# Substitutions in a minibinder against an SRPBCC domain-containing protein

The target was an SRPBCC domain-containing protein from Bacteroidota, possibly a single domain of it. The site combined a loop bearing aromatic side chains, a largely hydrophobic helical surface, and strands carrying serines and basic residues.

Target sequence: MKKLNTQIEINAPDYEVWMILNQFYAYELWNPFISEVDGDLKVGNKIKVTLSLGMNRINKRIAANNKANPTKESELFLPEDDIVNKSSSFKVKITHFDENKRLSWERKSFFLGTYAHDFILEQKSDNQTIFHNNIQMSGFLVSIGWNSSIKKIYRSGLELMNEALKRKIESDEFYVDEKLLTR

Starting binder, 69 residues: GVTEREAIIAFILYGPNANGVDVDPADFDDDDPYADDRRFLAWLAKLFGPDSPVFQRHLAMFEDHRRRQ

Predicted starting complex, target first:
């Protein structure tokens, strides 16, 4: 079982943080890690999640290695042009949807193992919430790449998401998303 | 050209279209509990070839798993 646990303190009450997390149609406007969530956020439902962060960094490094040192191992990844515009989409099942407290989803697969993503809100005060942003991954395929790339890419994505969520909520820009409430 | 290890890492990070391989997601039933595994196998078959040792080994692993269900 591989775990990445991150957190960030947000100067807002939990229901304001929850409002942004629940507006999944707006993720592409602020979220550098999860660029799209498509589906209905109800426990037991399958939804499509799209991840985009980290692809450009890894793809650029591998493309540069392929040019400088063309070996079998350095020929794995595509030319930069083919990779830069791709995103990774996959289906997950909602496992928790506890208003103002928890949003979670998971995917289970024989080859890919378990991928579980867990958002937890811990209200410290009327104006302060700790946002927990946790990923758990398991499986023999994930173990192959965990220490070399997968851990670093996912940790970076989680931390960038945490910072972007904090900025979104603590600025007046979160009121732009209120128009989703009138749709 | 690519190693098995590099291909697996690429699929985990970038999904069924990694390395310029195009696996049509519409070919798989969302209600199939093995949909993600079939996408992975289809991707391996396109990347290494259906007769390759890499694909055949993973196919055998999958079929053995299914028999144990």
């Amino acid at each position: 079982m591989k775990k990445l646990n991150t957190q960030i303190e947000i100067n807002a009450p939990d229901y304001e943080v929850w409002m942004i997390l629940n507006q999944f149609y707006a993720y592409e406007l602020w979220n550098p890690f999860i660029s799209e969530v498509d589906g209905d956020l109800k426990v037991g439902n399958k939804i499509k999640v799209t991840l985009s962060l980290g692809m450009n960094r890894i793809n650029k490094r591998i493309a540069a290695n392929n040019k400088a040192n063309p070996t079998k191992e350095s020929e794995l990844f595509l030319p930069e042009d083919d990779i830069v515009n791709k995103s990774s989409s996959f289906k997950v099942k909602i496992t928790h949807f506890d208003e103002n407290k928890r949003l979670s989803w998971e995917r289970k697969s024989f080859f890919l193992g378990t991928y579980a993503h867990d958002f937890i809100l811990e209200q410290k005060s009327d104006n302060q919430t700790i946002f927990h942003n946790n990923i758990q991954m398991s499986g023999f395929l994930v173990s192959i790449g965990w220490n070399s790339s997968i851990k670093k890419i996912y940790r970076s994505g989680l931390e960038l998401m945490n910072e972007a969520l904090k900025r979104k909520i603590e600025s007046d820009e979160f009121y732009v998303d209120e128009k989703l409430l009138t749709r | 050209g690519v190693t098995e290890r590099e291909a697996i890492i690429a699929f985990i990070l970038y999904g069924p279209n990694a390395n310029g391989v195009d696996v049509d997601p519409a070919d798989f039933d969302d209600d199939d509990p093995y949909a993600d595994d079939r996408r992975f196998l289809a991707w391996l078959a396109k990347l290494f070839g259906p007769d390759s040792p890499v694909f055949q080994r993973h196919l055998a692993m999958f079929e053995d798993h299914r028999r144990r269900q």

All structures and binding outcomes were computational predictions, and none was measured. Each variant was made from, and compared with, the best binder so far, called the parent.

## Arg5→Trp and Asp37→Ser

Compared with the parent, the binder carrying Arg5→Trp and Asp37→Ser showed a large loss of predicted affinity. In helix 1, Arg5 had contacted target Ile144 and hydrogen-bonded to Ser148. In helix 2, Asp37 had hydrogen-bonded to target Ser109 and the backbone of Phe110 and Phe111. The variant could not be placed reliably, perhaps because both polar attachments were disrupted.

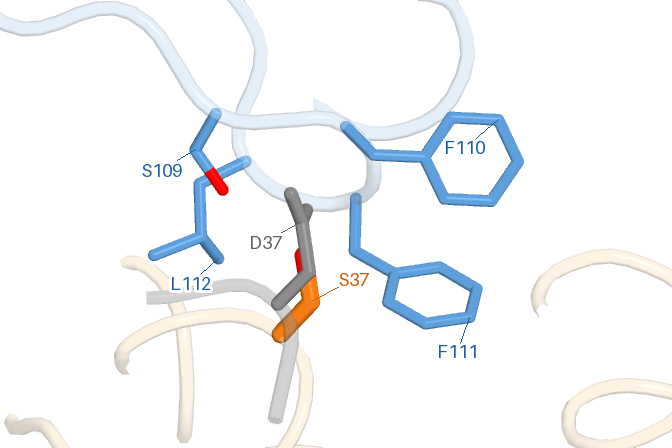
Asp37→Ser beside target Ser109, Phe110 and Phe111, with the old side chain gray, the new one orange and target residues blue. The close-ups each come from a single predicted structure, whose polar contacts are dashed; the discussion ignores those that don't recur across predictions.

## Asn19→Asp and His58→Tyr

With Asn19→Asp and His58→Tyr in place, predicted binding rose. Loop residue 19, previously without a steady partner, grazed target Ile62 and Asn66. In helix 3, Tyr58 kept histidine's contact with target Phe111, which binder Met61 also reached as the pose shifted. The larger ring may have suited this hydrophobic patch, although neither substitution was tested alone. This variant became the parent.

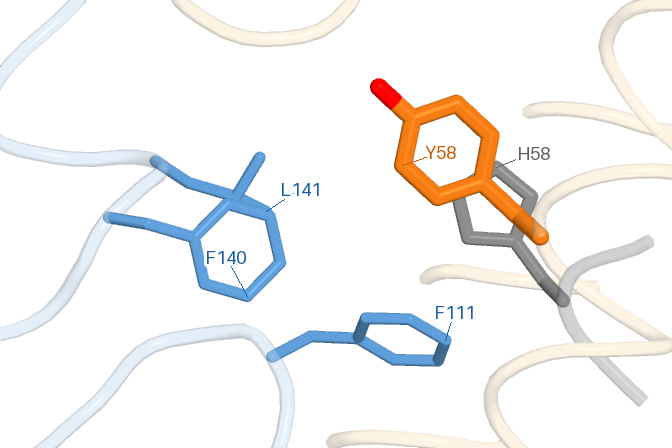
His58→Tyr beside target Phe111, Phe140 and Leu141.

## Ile12→Val and Asp24→Asn

Carrying Ile12→Val and Asp24→Asn, the modelled complex appeared about as stable as the parent's. The shorter Val12 in helix 1 kept target Leu141 and Ile150 but lost Val142, while binder Ile8 gained target Ile144, possibly in compensation. Loop residue 24 had no steady contact in either form. The parent was retained.

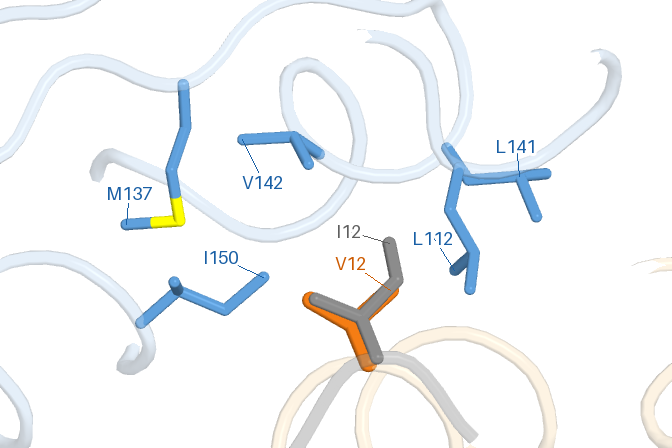
Ile12→Val among target Leu141, Val142 and Ile150.

## Val21→Lys and Phe62→Met

Val21→Lys and Phe62→Met left the predicted interaction essentially unchanged. Loop residue 21 stayed unengaged, and Met62 in helix 3 rested on target Phe111 as phenylalanine had, suggesting that a ring was not essential there. Binder Phe28 gained target Ser89, while binder Asp36 lost target Arg107. Neither substitution was kept.

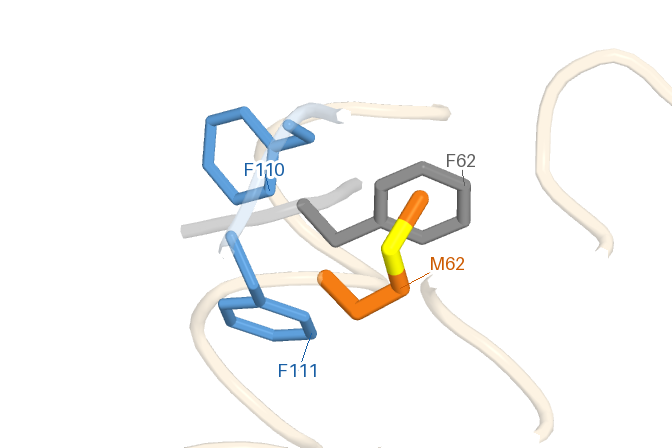
Phe62→Met beside target Phe110 and Phe111.

## Asp19→Leu and Met61→Leu

With Asp19→Leu and Met61→Leu included, the binder was expected to outbind the parent. Leu19 gave up the faint contacts with target Ile62 and Asn66. In helix 3, Met61 had lain against target Phe111 and Phe140, whereas Leu61 only brushed Phe110 and Phe111. Binder Tyr58 gained target Leu141, but the contacts did not clearly explain the improvement. This variant became the parent.

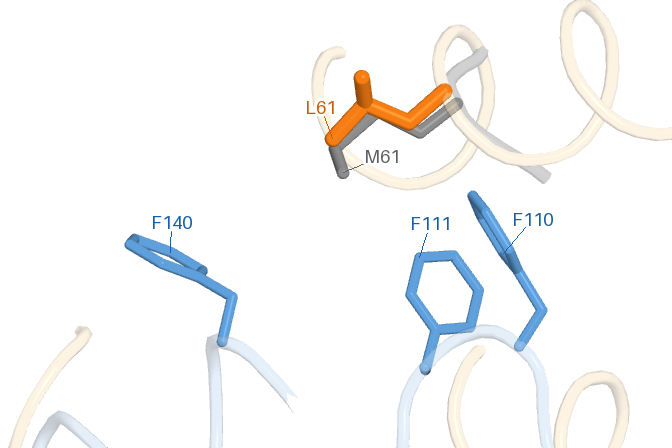
Met61→Leu near target Phe110, Phe111 and Phe140.

## Leu41→Met and Phe62→Arg

Relative to the parent, Leu41→Met with Phe62→Arg brought a large loss of computed affinity. Both positions, in helices 2 and 3 respectively, still touched target Phe111, so lost contacts were not an evident cause. Arginine may have paid a desolvation cost by bringing a charge into a nonpolar cluster that had accepted methionine at position 62.

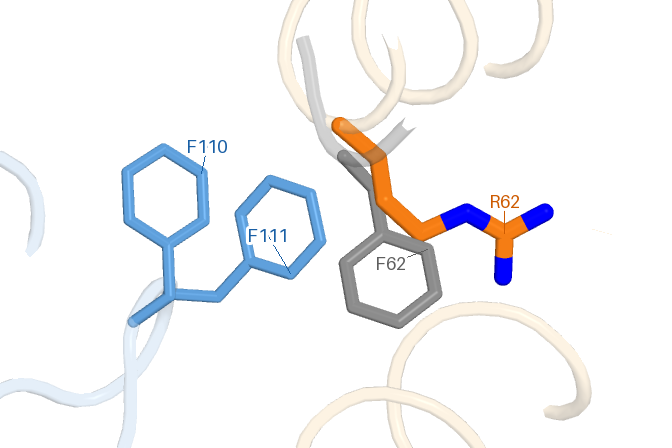
Phe62→Arg beside target Phe110 and Phe111.

## Ile8→Ser and Asp36→Glu

With Ile8→Ser and Asp36→Glu in place, predicted binding fell sharply. Ser8 in helix 1 still met target Leu141, but offered less nonpolar surface than isoleucine. In helix 2, Glu36 traded aspartate's contact with target Arg107 for glancing ones with Phe90, Lys91 and Leu112, and binder Asp37 lost its packing against target Ser109. Either substitution could have been responsible.

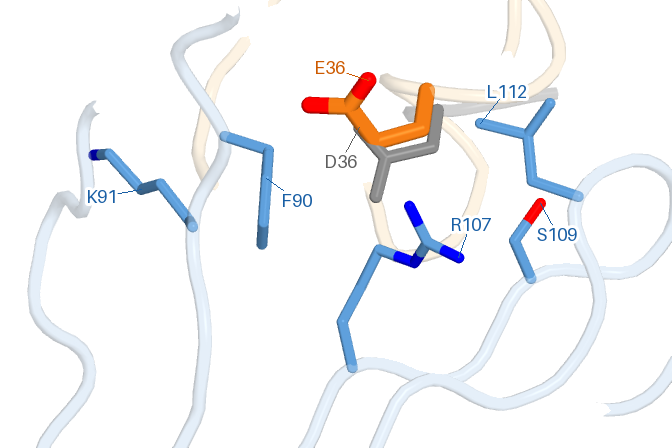
Asp36→Glu near target Phe90, Lys91, Arg107 and Leu112.

## Asp37→Arg and His65→Val

Carrying Asp37→Arg and His65→Val, the modelled complex appeared far less stable than the parent's. No dependable binding geometry emerged. A long, positive arginine was unlikely to reproduce aspartate's hydrogen bonds to the target's Ser109–Phe111 loop, and valine may have been too short to replace His65 of helix 3 against target Phe110.

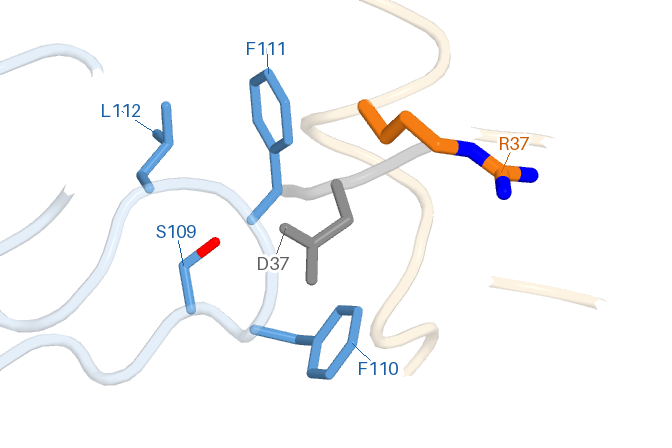
Asp37→Arg beside target Ser109, Phe110 and Phe111.

## Tyr14→Arg and Phe62→Leu

Tyr14→Arg and Phe62→Leu weakened the predicted interaction. In helix 1, Tyr14 had lain against target Leu53 and Lys86, whereas Arg14 met target Met55 and made a backbone hydrogen bond to Ser88. Leu62 kept target Phe111 and added Phe110, and binder Ile9 gained target Phe77. These additions apparently did not make up for losing one or both aromatic rings.

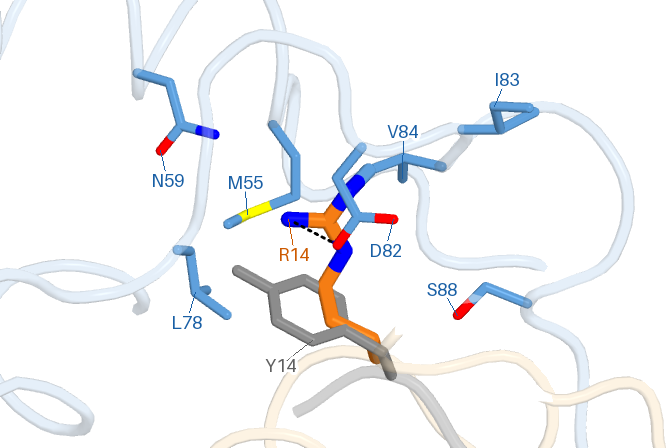
Tyr14→Arg near target Met55, Leu78 and Ser88.

## Gly15→Ser and His65→Tyr

With Gly15→Ser and His65→Tyr included, the binder was expected to fall far short of the parent. Loop residue 15 went from skimming target Ser88 to a hydrogen bond between its backbone and that of target Ser89, which binder Pro16 also contacted. Tyr65 kept target Phe110, but binder Tyr14 lost target Leu53. Replacing the flexible glycine may have strained the loop, though tyrosine's contribution could not be separated.

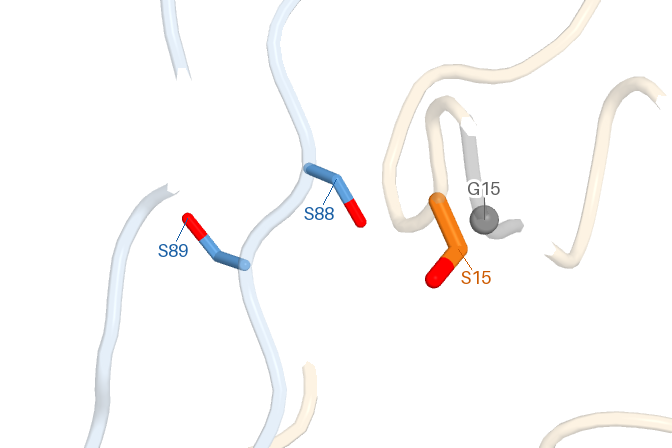
Gly15→Ser beside target Ser88 and Ser89.

## Ile9→Asn and Asp36→Phe

Compared with the parent, the binder carrying Ile9→Asn and Asp36→Phe showed much lower predicted affinity. Residue 9 in helix 1 exchanged packing against target Gly145 for a hydrogen bond to Ser148. Residue 36 left target Arg107 for Ser109, Leu112 and Leu141. The pose shifted, perhaps to fit the ring, and binder Arg5, Phe11 and Ile12 lost their respective interactions with target Ser148, Leu112 and Val142. New hydrophobic contacts elsewhere did not compensate.

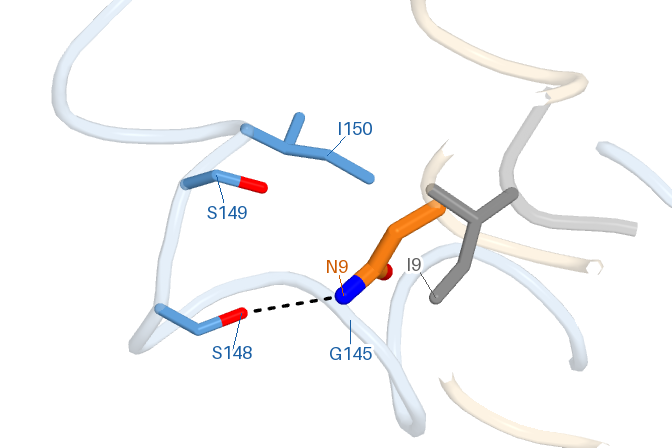
Ile9→Asn beside target Gly145 and Ser148.

## Tyr58→Phe and His65→Arg

With Tyr58→Phe and His65→Arg in place, computed binding dropped steeply. Phe58 retained target Phe111 and Leu141, and Arg65 retained target Phe110, so the contacts did not explain the result. Removal of the hydroxyl and addition of a charge beside the aromatic patch were both possible causes.

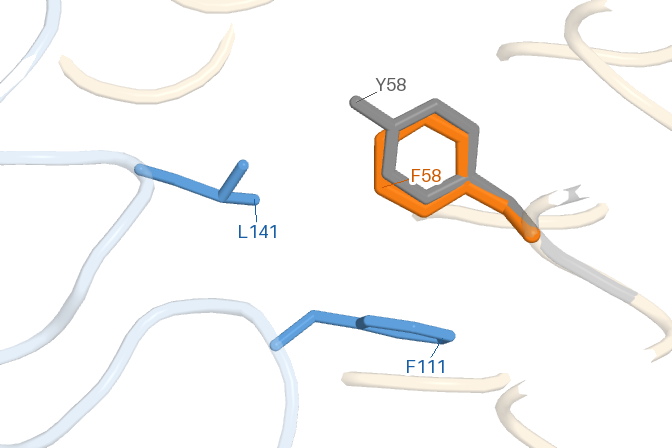
Tyr58→Phe beside target Phe111 and Leu141, with the parent laid onto the new pose.

## Asp30→Ala and Asp37→Glu

Carrying Asp30→Ala and Asp37→Glu, the modelled complex appeared much less stable than the parent's. Loop residue 30 lost its salt bridge with target Lys91 and its backbone hydrogen bond to target Lys46. Glu37 still bonded to target Ser109 and the Phe110 backbone, but no longer to the Phe111 backbone. The missing salt bridge and glutamate's extra length may both have mattered.

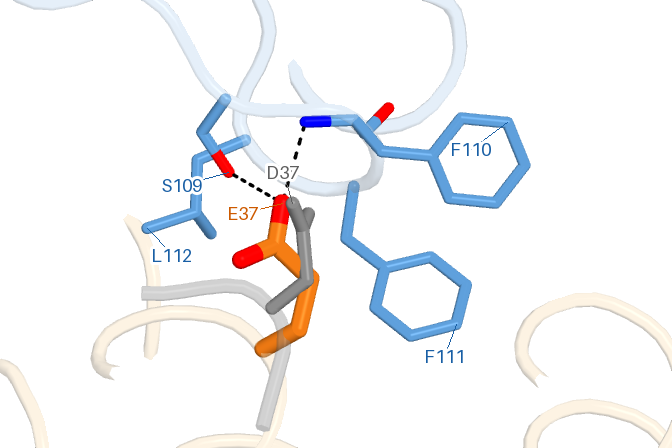
Asp37→Glu beside target Ser109, Phe110 and Phe111.

## Leu13→His and Asp37→Trp

Leu13→His and Asp37→Trp greatly weakened the predicted interaction. In helix 1, His13 kept target Tyr154 but exchanged Ile150 and Ile153 for target Met55 and a backbone hydrogen bond to Ser88. Trp37 touched target Phe110 and Phe111 without any of aspartate's hydrogen bonds. The binder shifted, and its Arg5, Ile9 and Ile12 each lost a contact, suggesting a poorer seat for helix 1.

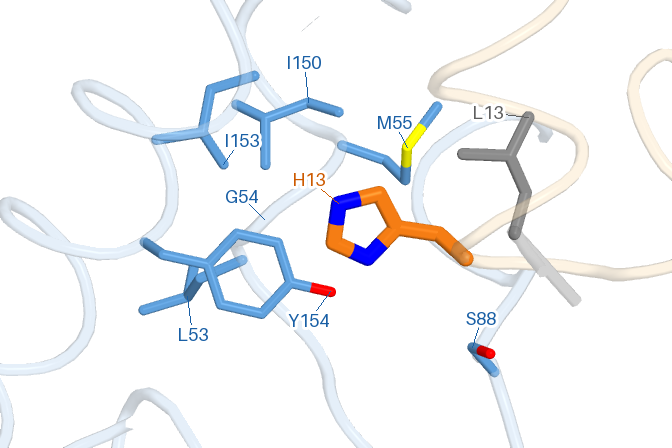
Leu13→His among target Met55, Ser88, Ile150, Ile153 and Tyr154.

## Asp36→Arg and Phe40→Leu

With Asp36→Arg and Phe40→Leu included, the binder was expected to underperform the parent. Arg36 added a contact with target Leu112 but put a positive charge close to Arg107, where aspartate had been complementary. Also in helix 2, Leu40 kept target Phe111 but no longer reached Leu141. Repulsion and reduced hydrophobic coverage were both plausible costs.

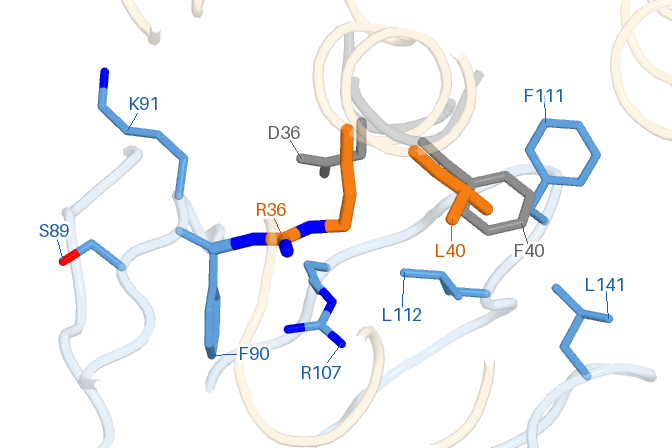
Asp36→Arg and Phe40→Leu near target Arg107, Phe111, Leu112 and Leu141.

## Phe11→Leu and Ile12→Arg

Relative to the parent, Phe11→Leu with Ile12→Arg brought a large loss of predicted affinity. Leu11 scarcely reached target Leu112, on which phenylalanine had rested. Arg12 kept target Val142 and Ile150 and formed backbone hydrogen bonds, but lost isoleucine's packing against Leu141. Binder Leu13 and Tyr14 lost target Tyr154 and Leu53, respectively. The new bonds may not have repaid placing a charge among hydrophobic residues.

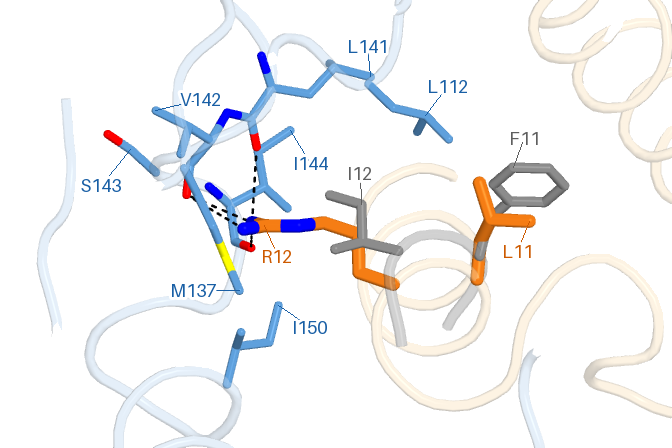
Ile12→Arg and Phe11→Leu among target Leu112, Leu141, Val142 and Ile150.

## Leu13→Lys and Tyr58→Gly

With Leu13→Lys and Tyr58→Gly in place, predicted binding fell far below the parent's. Lys13 stayed against target Ile150 and Ile153 but exchanged Tyr154 for Ser149. Gly58 lost target Leu141 and only grazed Phe111, and binder Arg5 lost its bond to target Ser148. Likely costs included a charge on a nonpolar surface, the missing ring and glycine's low helix propensity.

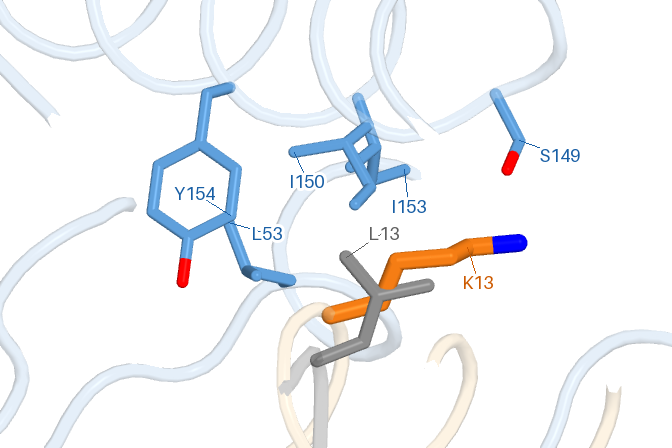
Leu13→Lys among target Ser149, Ile150, Ile153 and Tyr154.

## Ile12→Leu and Asp37→His

Carrying Ile12→Leu and Asp37→His, the modelled complex appeared far less stable than the parent's. The binder's position was too uncertain to assign contacts. Leucine preserved the hydrophobic character that had faced target Leu141, Val142 and Ile150, so loss of the carboxylate at the target's Ser109–Phe111 loop seemed the likelier cause, though it was not isolated.

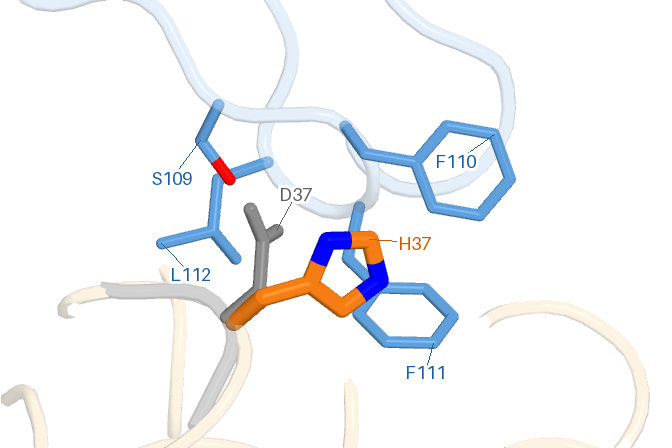
Asp37→His beside target Ser109, Phe110 and Phe111, with the variant laid onto the parent's pose.

## Final design

The best design was the variant that introduced Asp19→Leu and Met61→Leu, and no later substitution was kept. It differed from the start by Asn19→Leu, His58→Tyr and Met61→Leu. Its predicted binding was far better than the starting binder's, and its interface was modelled with confidence.

Final sequence: GVTEREAIIAFILYGPNALGVDVDPADFDDDDPYADDRRFLAWLAKLFGPDSPVFQRYLALFEDHRRRQ

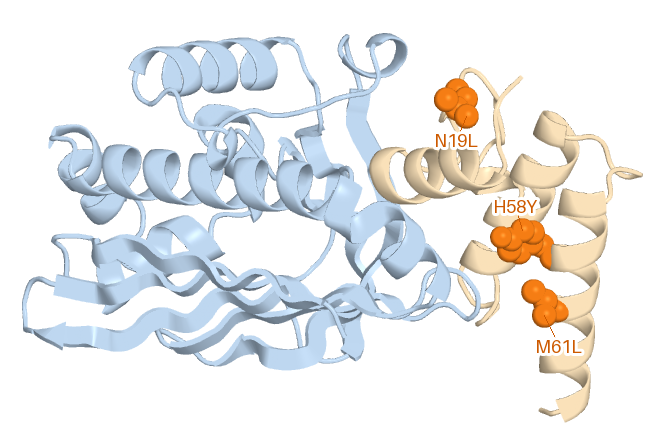
The final complex, with the target pale blue, the binder pale orange and side chains that differ from the start as orange spheres.

## What the predictions favored

The predictions favored a hydrophobic face held by well-placed polar groups, although paired substitutions left each position's role an inference. Binder Ile8, Ile9, Phe11, Ile12 and Leu13 covered target Leu112 and the helical surface from Leu141 to Tyr154, flanked by binder Arg5, bonded to target Ser148, and binder Tyr14, against target Leu53 and Lys86. Binder Phe40, Leu41, Tyr58 and Phe62 surrounded target Phe111, with binder His65 on target Phe110. Valine at binder position 12 and methionine at 62 were tolerated.

Aspartate was favored at binder positions 30 and 36, facing target Lys91 and Arg107, and especially at 37, where a short acidic side chain bonded to the target's Ser109–Phe111 loop. Every variant that replaced binder Asp37 or His65 was predicted to bind far worse. The predictions also argued against polar or charged residues at binder positions 8, 9, 12, 13 and 62, a positive charge beside target Arg107, and new hydrogen bonds gained at the expense of hydrophobic packing.